Substitutions in a nanobody against an actinomycete cupin

The nanobody covers a stretch of β-strands and adjoining loops on its target, a quercetin dioxygenase-like cupin family protein from Actinomycetes. This surface mixes hydrophobic side chains with histidines and charged residues. All structures and binding outcomes here come from computation, and none has been measured.

Target sequence: MTSRSATGTGPAGRTAREADEARVLCDTRALAESPPLPGGVLWKLAESGRQLDANVVRLAPGDRITAHTETQLDVMLLVVSGDGVLGAGPADEPRPLTEGALAWLPHGAPRSITAGETGLTYVTVHPRRPGMRIGTRPGT

Starting nanobody sequence: EVKLVESGGGLVQPGGSLRLSCAASGSTSGVRIMGWYRQTPGKQRDLVADIVSADLIEYGDSVKGRFTISRDNTKNTVYLQMNSLKPEDTAVYYCYGQNLLVPSYWGQGTQVTVSS

A model of the two together, with the target as the first chain:
């Protein structure tokens, strides 16, 4: 896997065209099939000036993200592989997470995630948290 | 609950070096990404660096080539080696940690001052 980080502002640094071009960032199905990295995050968006954050995450079989509420950010979650369960709150019935499921995790709604027997690999996408800045792209 | 404690800040001359440390304690099993943001008065916090592993590191554009982030998972500690420091690097440096989803955890901050 080649590092996505670019060198600083030197003459041989990454051109503005590369930073601004639409491109394929990764193959999430290939990531799901490779050996997991320590920490469970397989890939994260690292583009300068980005307005979104995104992560590809693997939970080992039986791993759980305990109940929590995100108060600022809406999150979309796409299951790439494996299986699991989405909990919405103590009174709500848990929902299965299967390959291809696209889950809506709105701000203010409690949720939890439990990976099933095969583990669970998913992508999250959400806005950048207010008050936090990633550097600007060159030429802006 | 996760607690993050920064250390290693201080006053240094331009061109000098500092090494920051951030130790995580408490319920750290969910902390997958660790890193540093910095803030000058009246501005938003800027990304300095974050790390998942040696192969998954992001640097802010203004620090690439001068700063190096590393992580010791056995100690739940992240380090920031800052070389070739400039007056523009003067800021409060905040450690942060991020679990598999949001929210993030923040340290109290450590002051770095680069001045002649």

Residues are numbered sequentially along each chain, not by an antibody scheme. Every substitution is in the nanobody, and each trial is built on and compared with the template, the best design so far.

The first trial is Glu58Gln, in CDR2. Glu58 forms salt bridges with target Lys44 and Arg50 and rests against Ala46. By the model's reckoning, the variant is a much weaker binder than the template. It has no reliable placement on the target. Glutamine keeps the length of glutamate but lacks its charge, which suggests that the salt bridges matter.

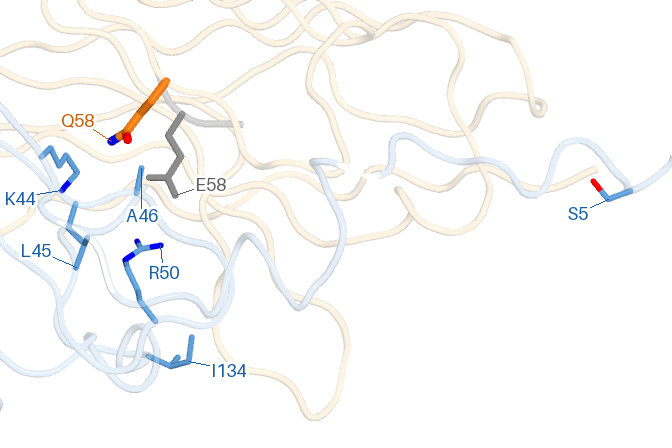
Glu58Gln near target Lys44, Ala46 and Arg50, with the old side chain gray, the new one orange and target residues blue. The close-ups each come from a single predicted structure, whose polar contacts are dashed; only those that persist from model to model count as bonds in the text.

Glu58Asp shortens the side chain that meets target Lys44 and Arg50 by one methylene. It is predicted to weaken binding sharply. The complex is left undefined although the charge remains, so the carboxylate probably needs the full reach of glutamate.

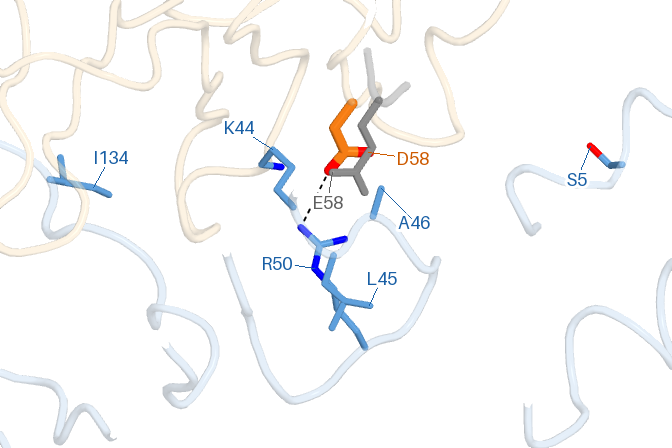
Glu58Asp beside target Lys44, Ala46 and Arg50.

Glu58Leu puts a hydrocarbon side chain in place of the same salt-bridging residue. The modelled interface is plausibly far less stable. No dependable binding arrangement emerges. Leucine might suit target Ala46, but it offers nothing to the positive charges nearby.

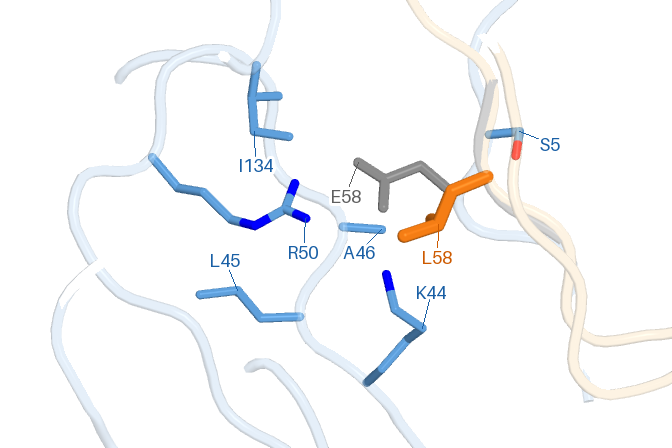
Glu58Leu laid onto the template's pose, near target Lys44, Ala46 and Arg50.

Leu56Thr changes a CDR2 residue that lies against target Val41 and Trp43. Predicted affinity declines steeply from the template. The nanobody's position becomes uncertain. Threonine is shorter, more polar and branched next to the backbone, and likely covers this hydrophobic patch poorly.

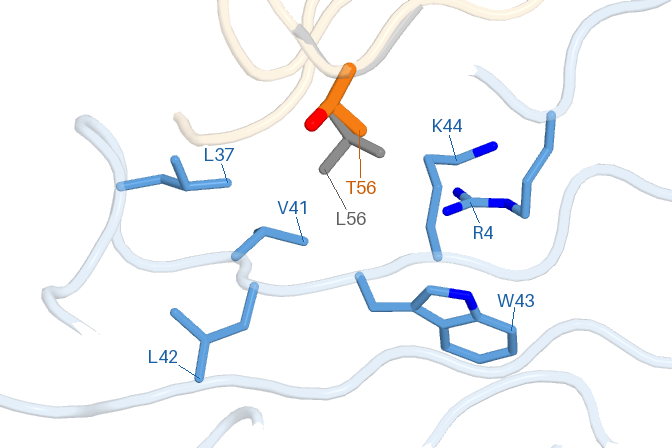
Leu56Thr laid onto the template's pose, near target Val41 and Trp43.

Gly30Asn/Arg32Gln alters CDR1. Gly30 has no lasting contact, while Arg32 touches target Gly39 and Val41 and hydrogen-bonds to the Gly39 backbone. The model rates the variant a stronger binder, and it becomes the template. Asn30 grazes target Arg64 and Thr66, and Gln32 sits against Gly40. In CDR3, Leu100 gains contact with target Gly40, and Val102 forms a backbone hydrogen bond with Arg129. The loops may settle more closely onto the target, but neither substitution can be credited alone.

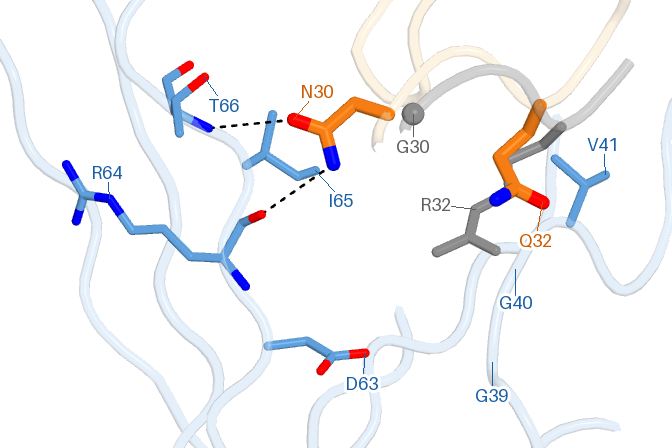
Gly30Asn/Arg32Gln with target Gly39, Gly40, Val41, Arg64 and Thr66.

Asn30Arg/Leu56Phe enlarges the residue that skims target Arg64 and Thr66 and the one that contacts Val41 and Trp43. The pair is predicted to weaken binding. Arg30 reaches target Ile65, and Phe56 meets Leu42 and Trp43. Elsewhere, nanobody Ile33 loses target Val41, and Leu100 loses Gly40. The added bulk may displace the neighboring loops, though either substitution could be responsible.

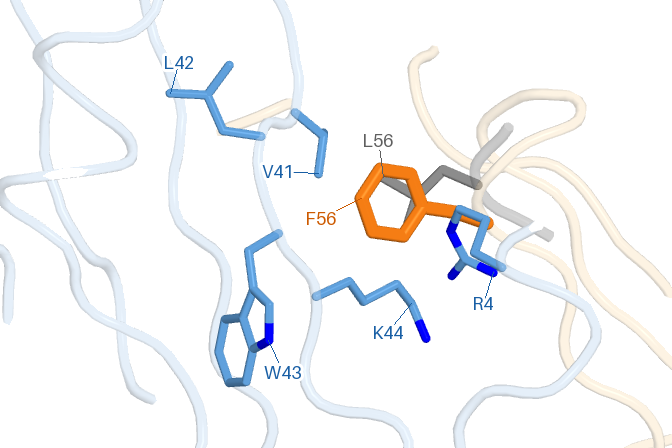
Leu56Phe among target Val41, Leu42, Trp43 and Lys44.

Ile33Asp/Leu101Arg introduces charges in CDR1 and CDR3. Ile33 contacts target Val41 and Lys44, and Leu101 sits among Ile65, His68, Ile113 and Tyr122. The computed interface is plausibly much less stable. The variant cannot be placed with any certainty. Burying a charge against nonpolar groups is costly and could explain this at either site, but the trial does not separate them.

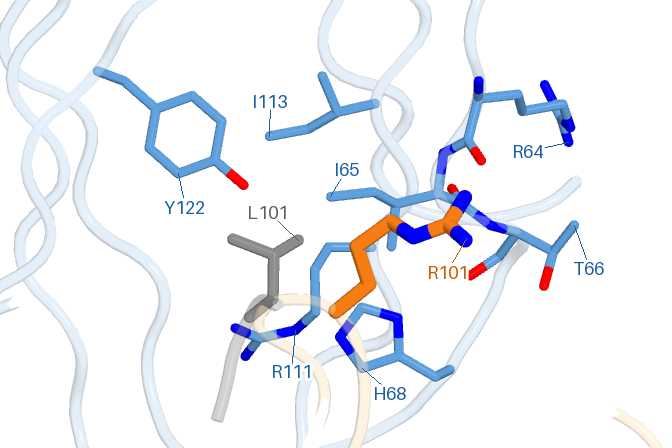
Leu101Arg laid onto the template's pose, near target Ile65, His68, Ile113 and Tyr122.

Glu58Leu is next tried on the template carrying Asn30 and Gln32, where Glu58 still engages target Lys44, Arg50 and Ala46. Expected affinity falls far below that of the template. Again no trustworthy complex forms, so the revised CDR1 apparently cannot make up for the missing salt bridges.

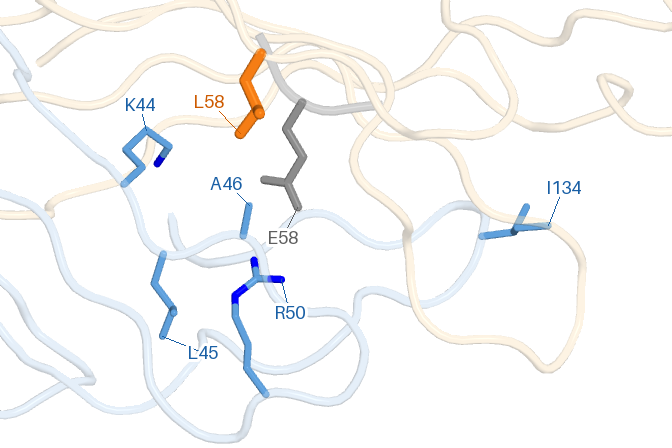
Glu58Leu near target Lys44, Leu45, Ala46 and Arg50.

Leu101Phe places an aromatic ring in the pocket lined by target Ile65, His68, Ile113 and Tyr122. By the model's reckoning, the variant binds about as well as the template, which is retained. Phe101 keeps those contacts and adds target Leu77, Leu105 and Thr124, while nanobody Ile33 loses Val41. The pocket seems to have room for the ring, but filling it brings no evident net gain.

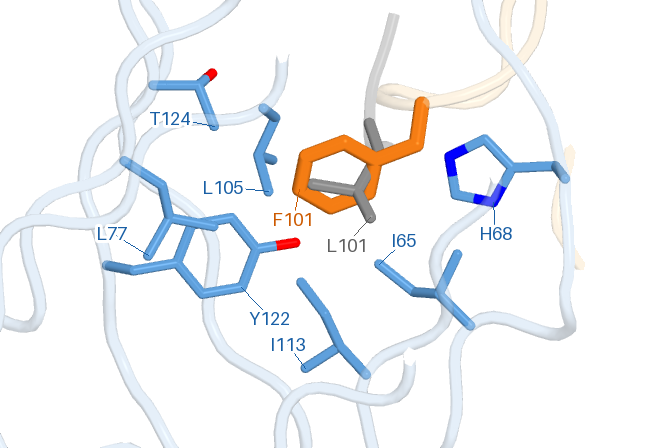
Leu101Phe among target Ile65, His68, Leu77, Leu105, Ile113, Tyr122 and Thr124.

Leu56Tyr brings a phenol to the position that rests on target Val41 and Trp43. It is predicted to weaken binding greatly. No well-defined complex results. The rigid ring may fit badly here, and its hydroxyl may lack a partner.

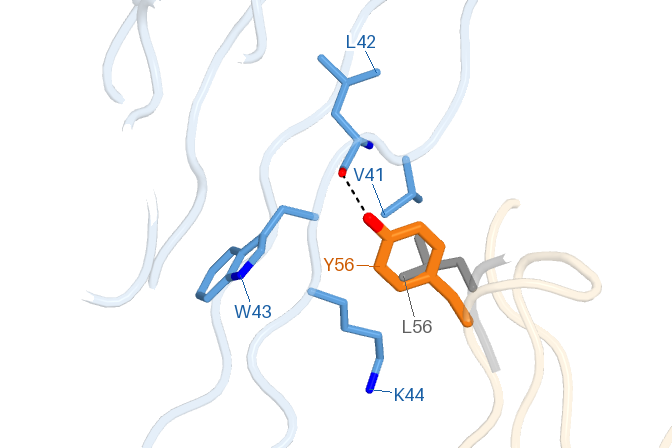
Leu56Tyr beside target Val41, Leu42 and Trp43.

Leu56Val keeps the side chain facing target Val41 and Trp43 nonpolar but shortens it. The predicted interface is plausibly less stable. Val56 only brushes target Lys44, and nanobody Asp61 loses its hydrogen bond to Ser48. Valine appears too short to reach the patch, and the larger decline with the similarly shaped threonine suggests that polarity adds a further cost.

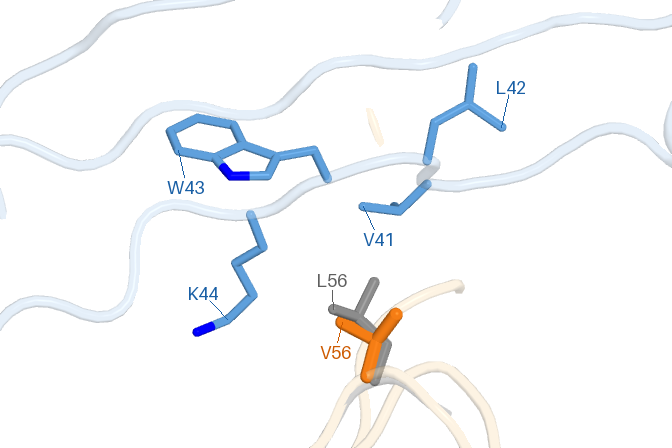
Leu56Val near target Val41, Trp43 and Lys44.

Asn30Ile/Glu58Val replaces the light contact with target Arg64 and Thr66, and the salt bridges with Lys44 and Arg50, with branched hydrocarbon side chains. Computed affinity drops far below that of the template. The model finds no convincing arrangement. Given the earlier trials, losing Glu58 is probably sufficient, and the effect of Ile30 remains unknown.

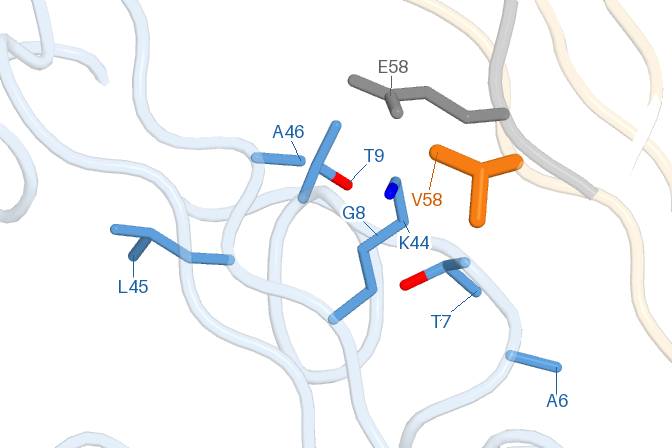
Glu58Val near target Lys44, Leu45 and Ala46.

Glu58Lys reverses the charge facing target Lys44 and Arg50. The model judges the variant a far weaker binder than the template. Its placement is unresolved, as would be expected if repulsion replaces attraction at this site.

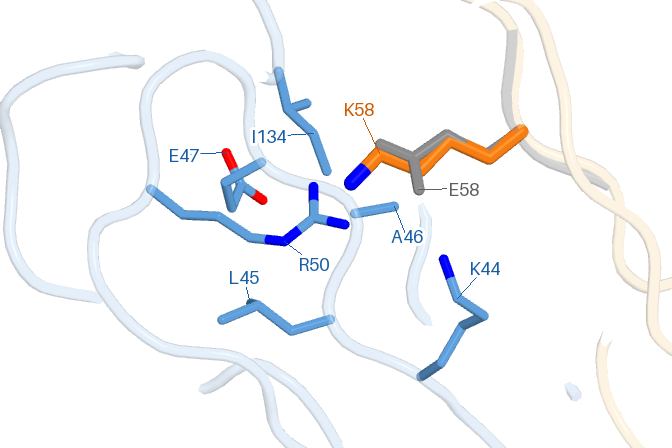
Glu58Lys laid onto the template's pose, near target Lys44, Ala46 and Arg50.

Leu101Asn puts a small amide where leucine contacts target Ile65, His68, Ile113 and Tyr122. It has little or no predicted effect on binding, and the template is kept. Asn101 lightly touches target His68, Glu70, Val75 and Thr124. Nanobody Gln32 gains a hydrogen bond to the target's Val41 backbone, Leu100 trades Gly40 and Ile65 for Val41, Val102 gains His68, and Ile33 loses Val41. These shifts may offset the looser fit. With the phenylalanine result, they suggest that position 101 tolerates quite different neutral side chains.

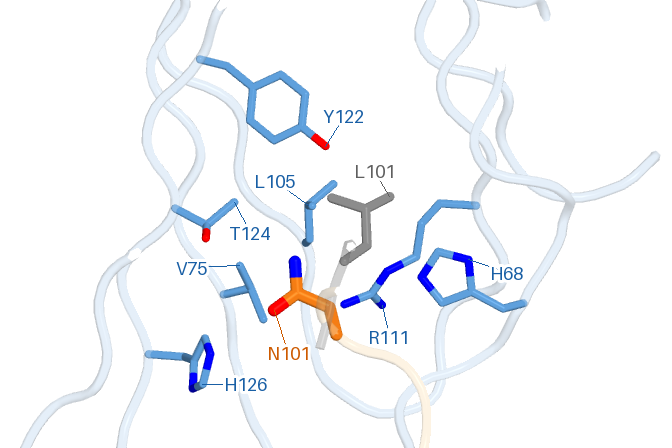
Leu101Asn near target His68, Val75 and Thr124.

Glu58Asn substitutes a short, neutral amide for the partner of target Lys44 and Arg50. The modelled interface is plausibly far less stable. No credible complex is obtained. Asparagine gives up both charge and reach, each of which appears necessary.

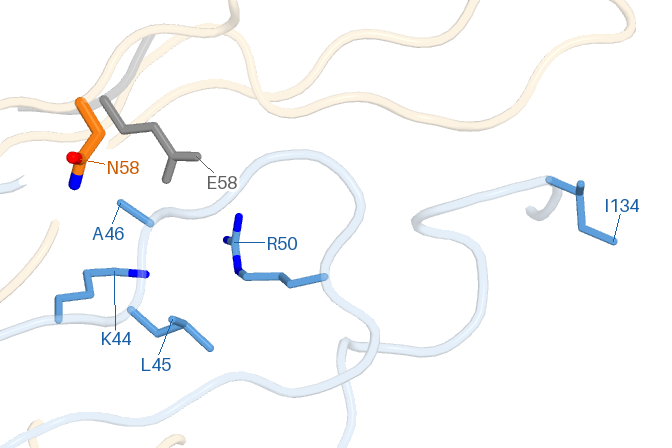
Glu58Asn beside target Lys44, Ala46 and Arg50.

Pro103Arg changes a CDR3 residue that lies against target His68. Predicted affinity improves on the template, and the substitution is carried forward. Arg103 retains His68 and hydrogen-bonds to the backbone of target Thr69. Nanobody Gln32 gains a hydrogen bond to the Val41 backbone, Gln98 gains one to Asn55, and Leu101 reaches Leu105, while Tyr37 loses its hydrogen bond to target Arg128. Arginine supplies donors that proline lacks, near the acidic target Glu70, and removing the proline ring may also let CDR3 adjust.

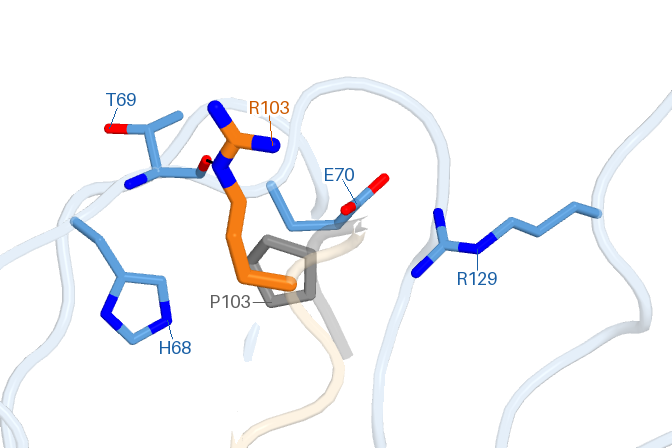
Pro103Arg with target His68, Thr69 and Glu70.

Leu56Met is made on this template, in which Leu56 only grazes target Val41, Leu42, Trp43 and Lys44. By the model's reckoning, the variant is a stronger binder, and it becomes the template. Met56 settles against target Val41, and nanobody Gln32 gains contact with Gly40. A flexible, unbranched, nonpolar chain can probably reach the patch without the bulk of a ring.

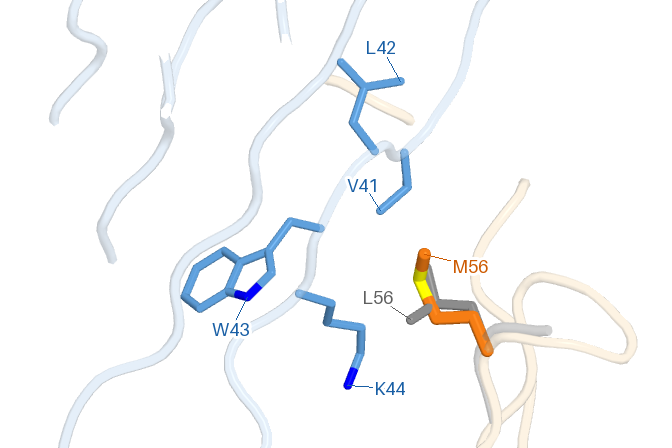
Leu56Met beside target Val41, Leu42, Trp43 and Lys44.

The best design overall carries Gly30Asn/Arg32Gln/Leu56Met/Pro103Arg. It is predicted to bind far better than the starting nanobody, and its interface is modelled with confidence.

Final nanobody sequence: EVKLVESGGGLVQPGGSLRLSCAASGSTSNVQIMGWYRQTPGKQRDLVADIVSADMIEYGDSVKGRFTISRDNTKNTVYLQMNSLKPEDTAVYYCYGQNLLVRSYWGQGTQVTVSS

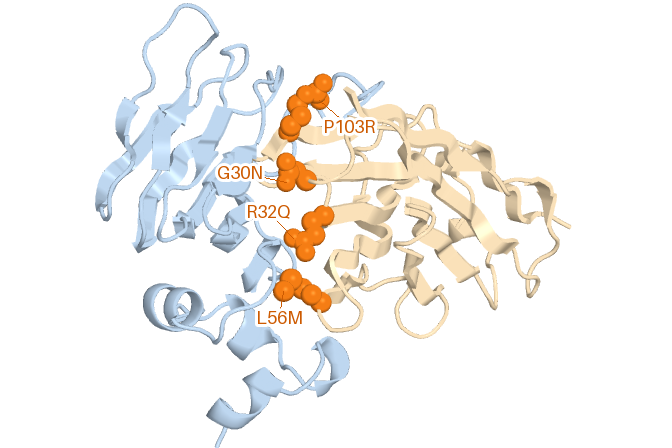
The final complex, with the target pale blue, the nanobody pale orange and the side chains that differ from the start as orange spheres.

Against this target, the predictions favor above all a glutamate at nanobody position 58, bridging target Lys44 and Arg50, with nanobody Asp50 also pairing with Lys44. Shorter, neutral and positive replacements at 58 are all best avoided. The patch around target Val41 is covered by nanobody Ile33, Val52 and residue 56, where methionine is preferred, leucine serves, and β-branched or aromatic side chains fare poorly, although phenylalanine appears only in a pair. In CDR1 the favored combination is Asn30 with Gln32, whose hydrogen bonds in the final model go to the backbone of target Arg64 and Val41, respectively.

In CDR3, Leu100, Leu101 and Val102 lie against the target's strands. Position 101 accepts leucine, phenylalanine or asparagine with similar predicted binding, so extra contacts there need not help, and introducing charges at 33 and 101 together is disfavored. At position 103, the predictions favor arginine over proline, set against target His68 and Glu70 and hydrogen-bonded to the Thr69 backbone.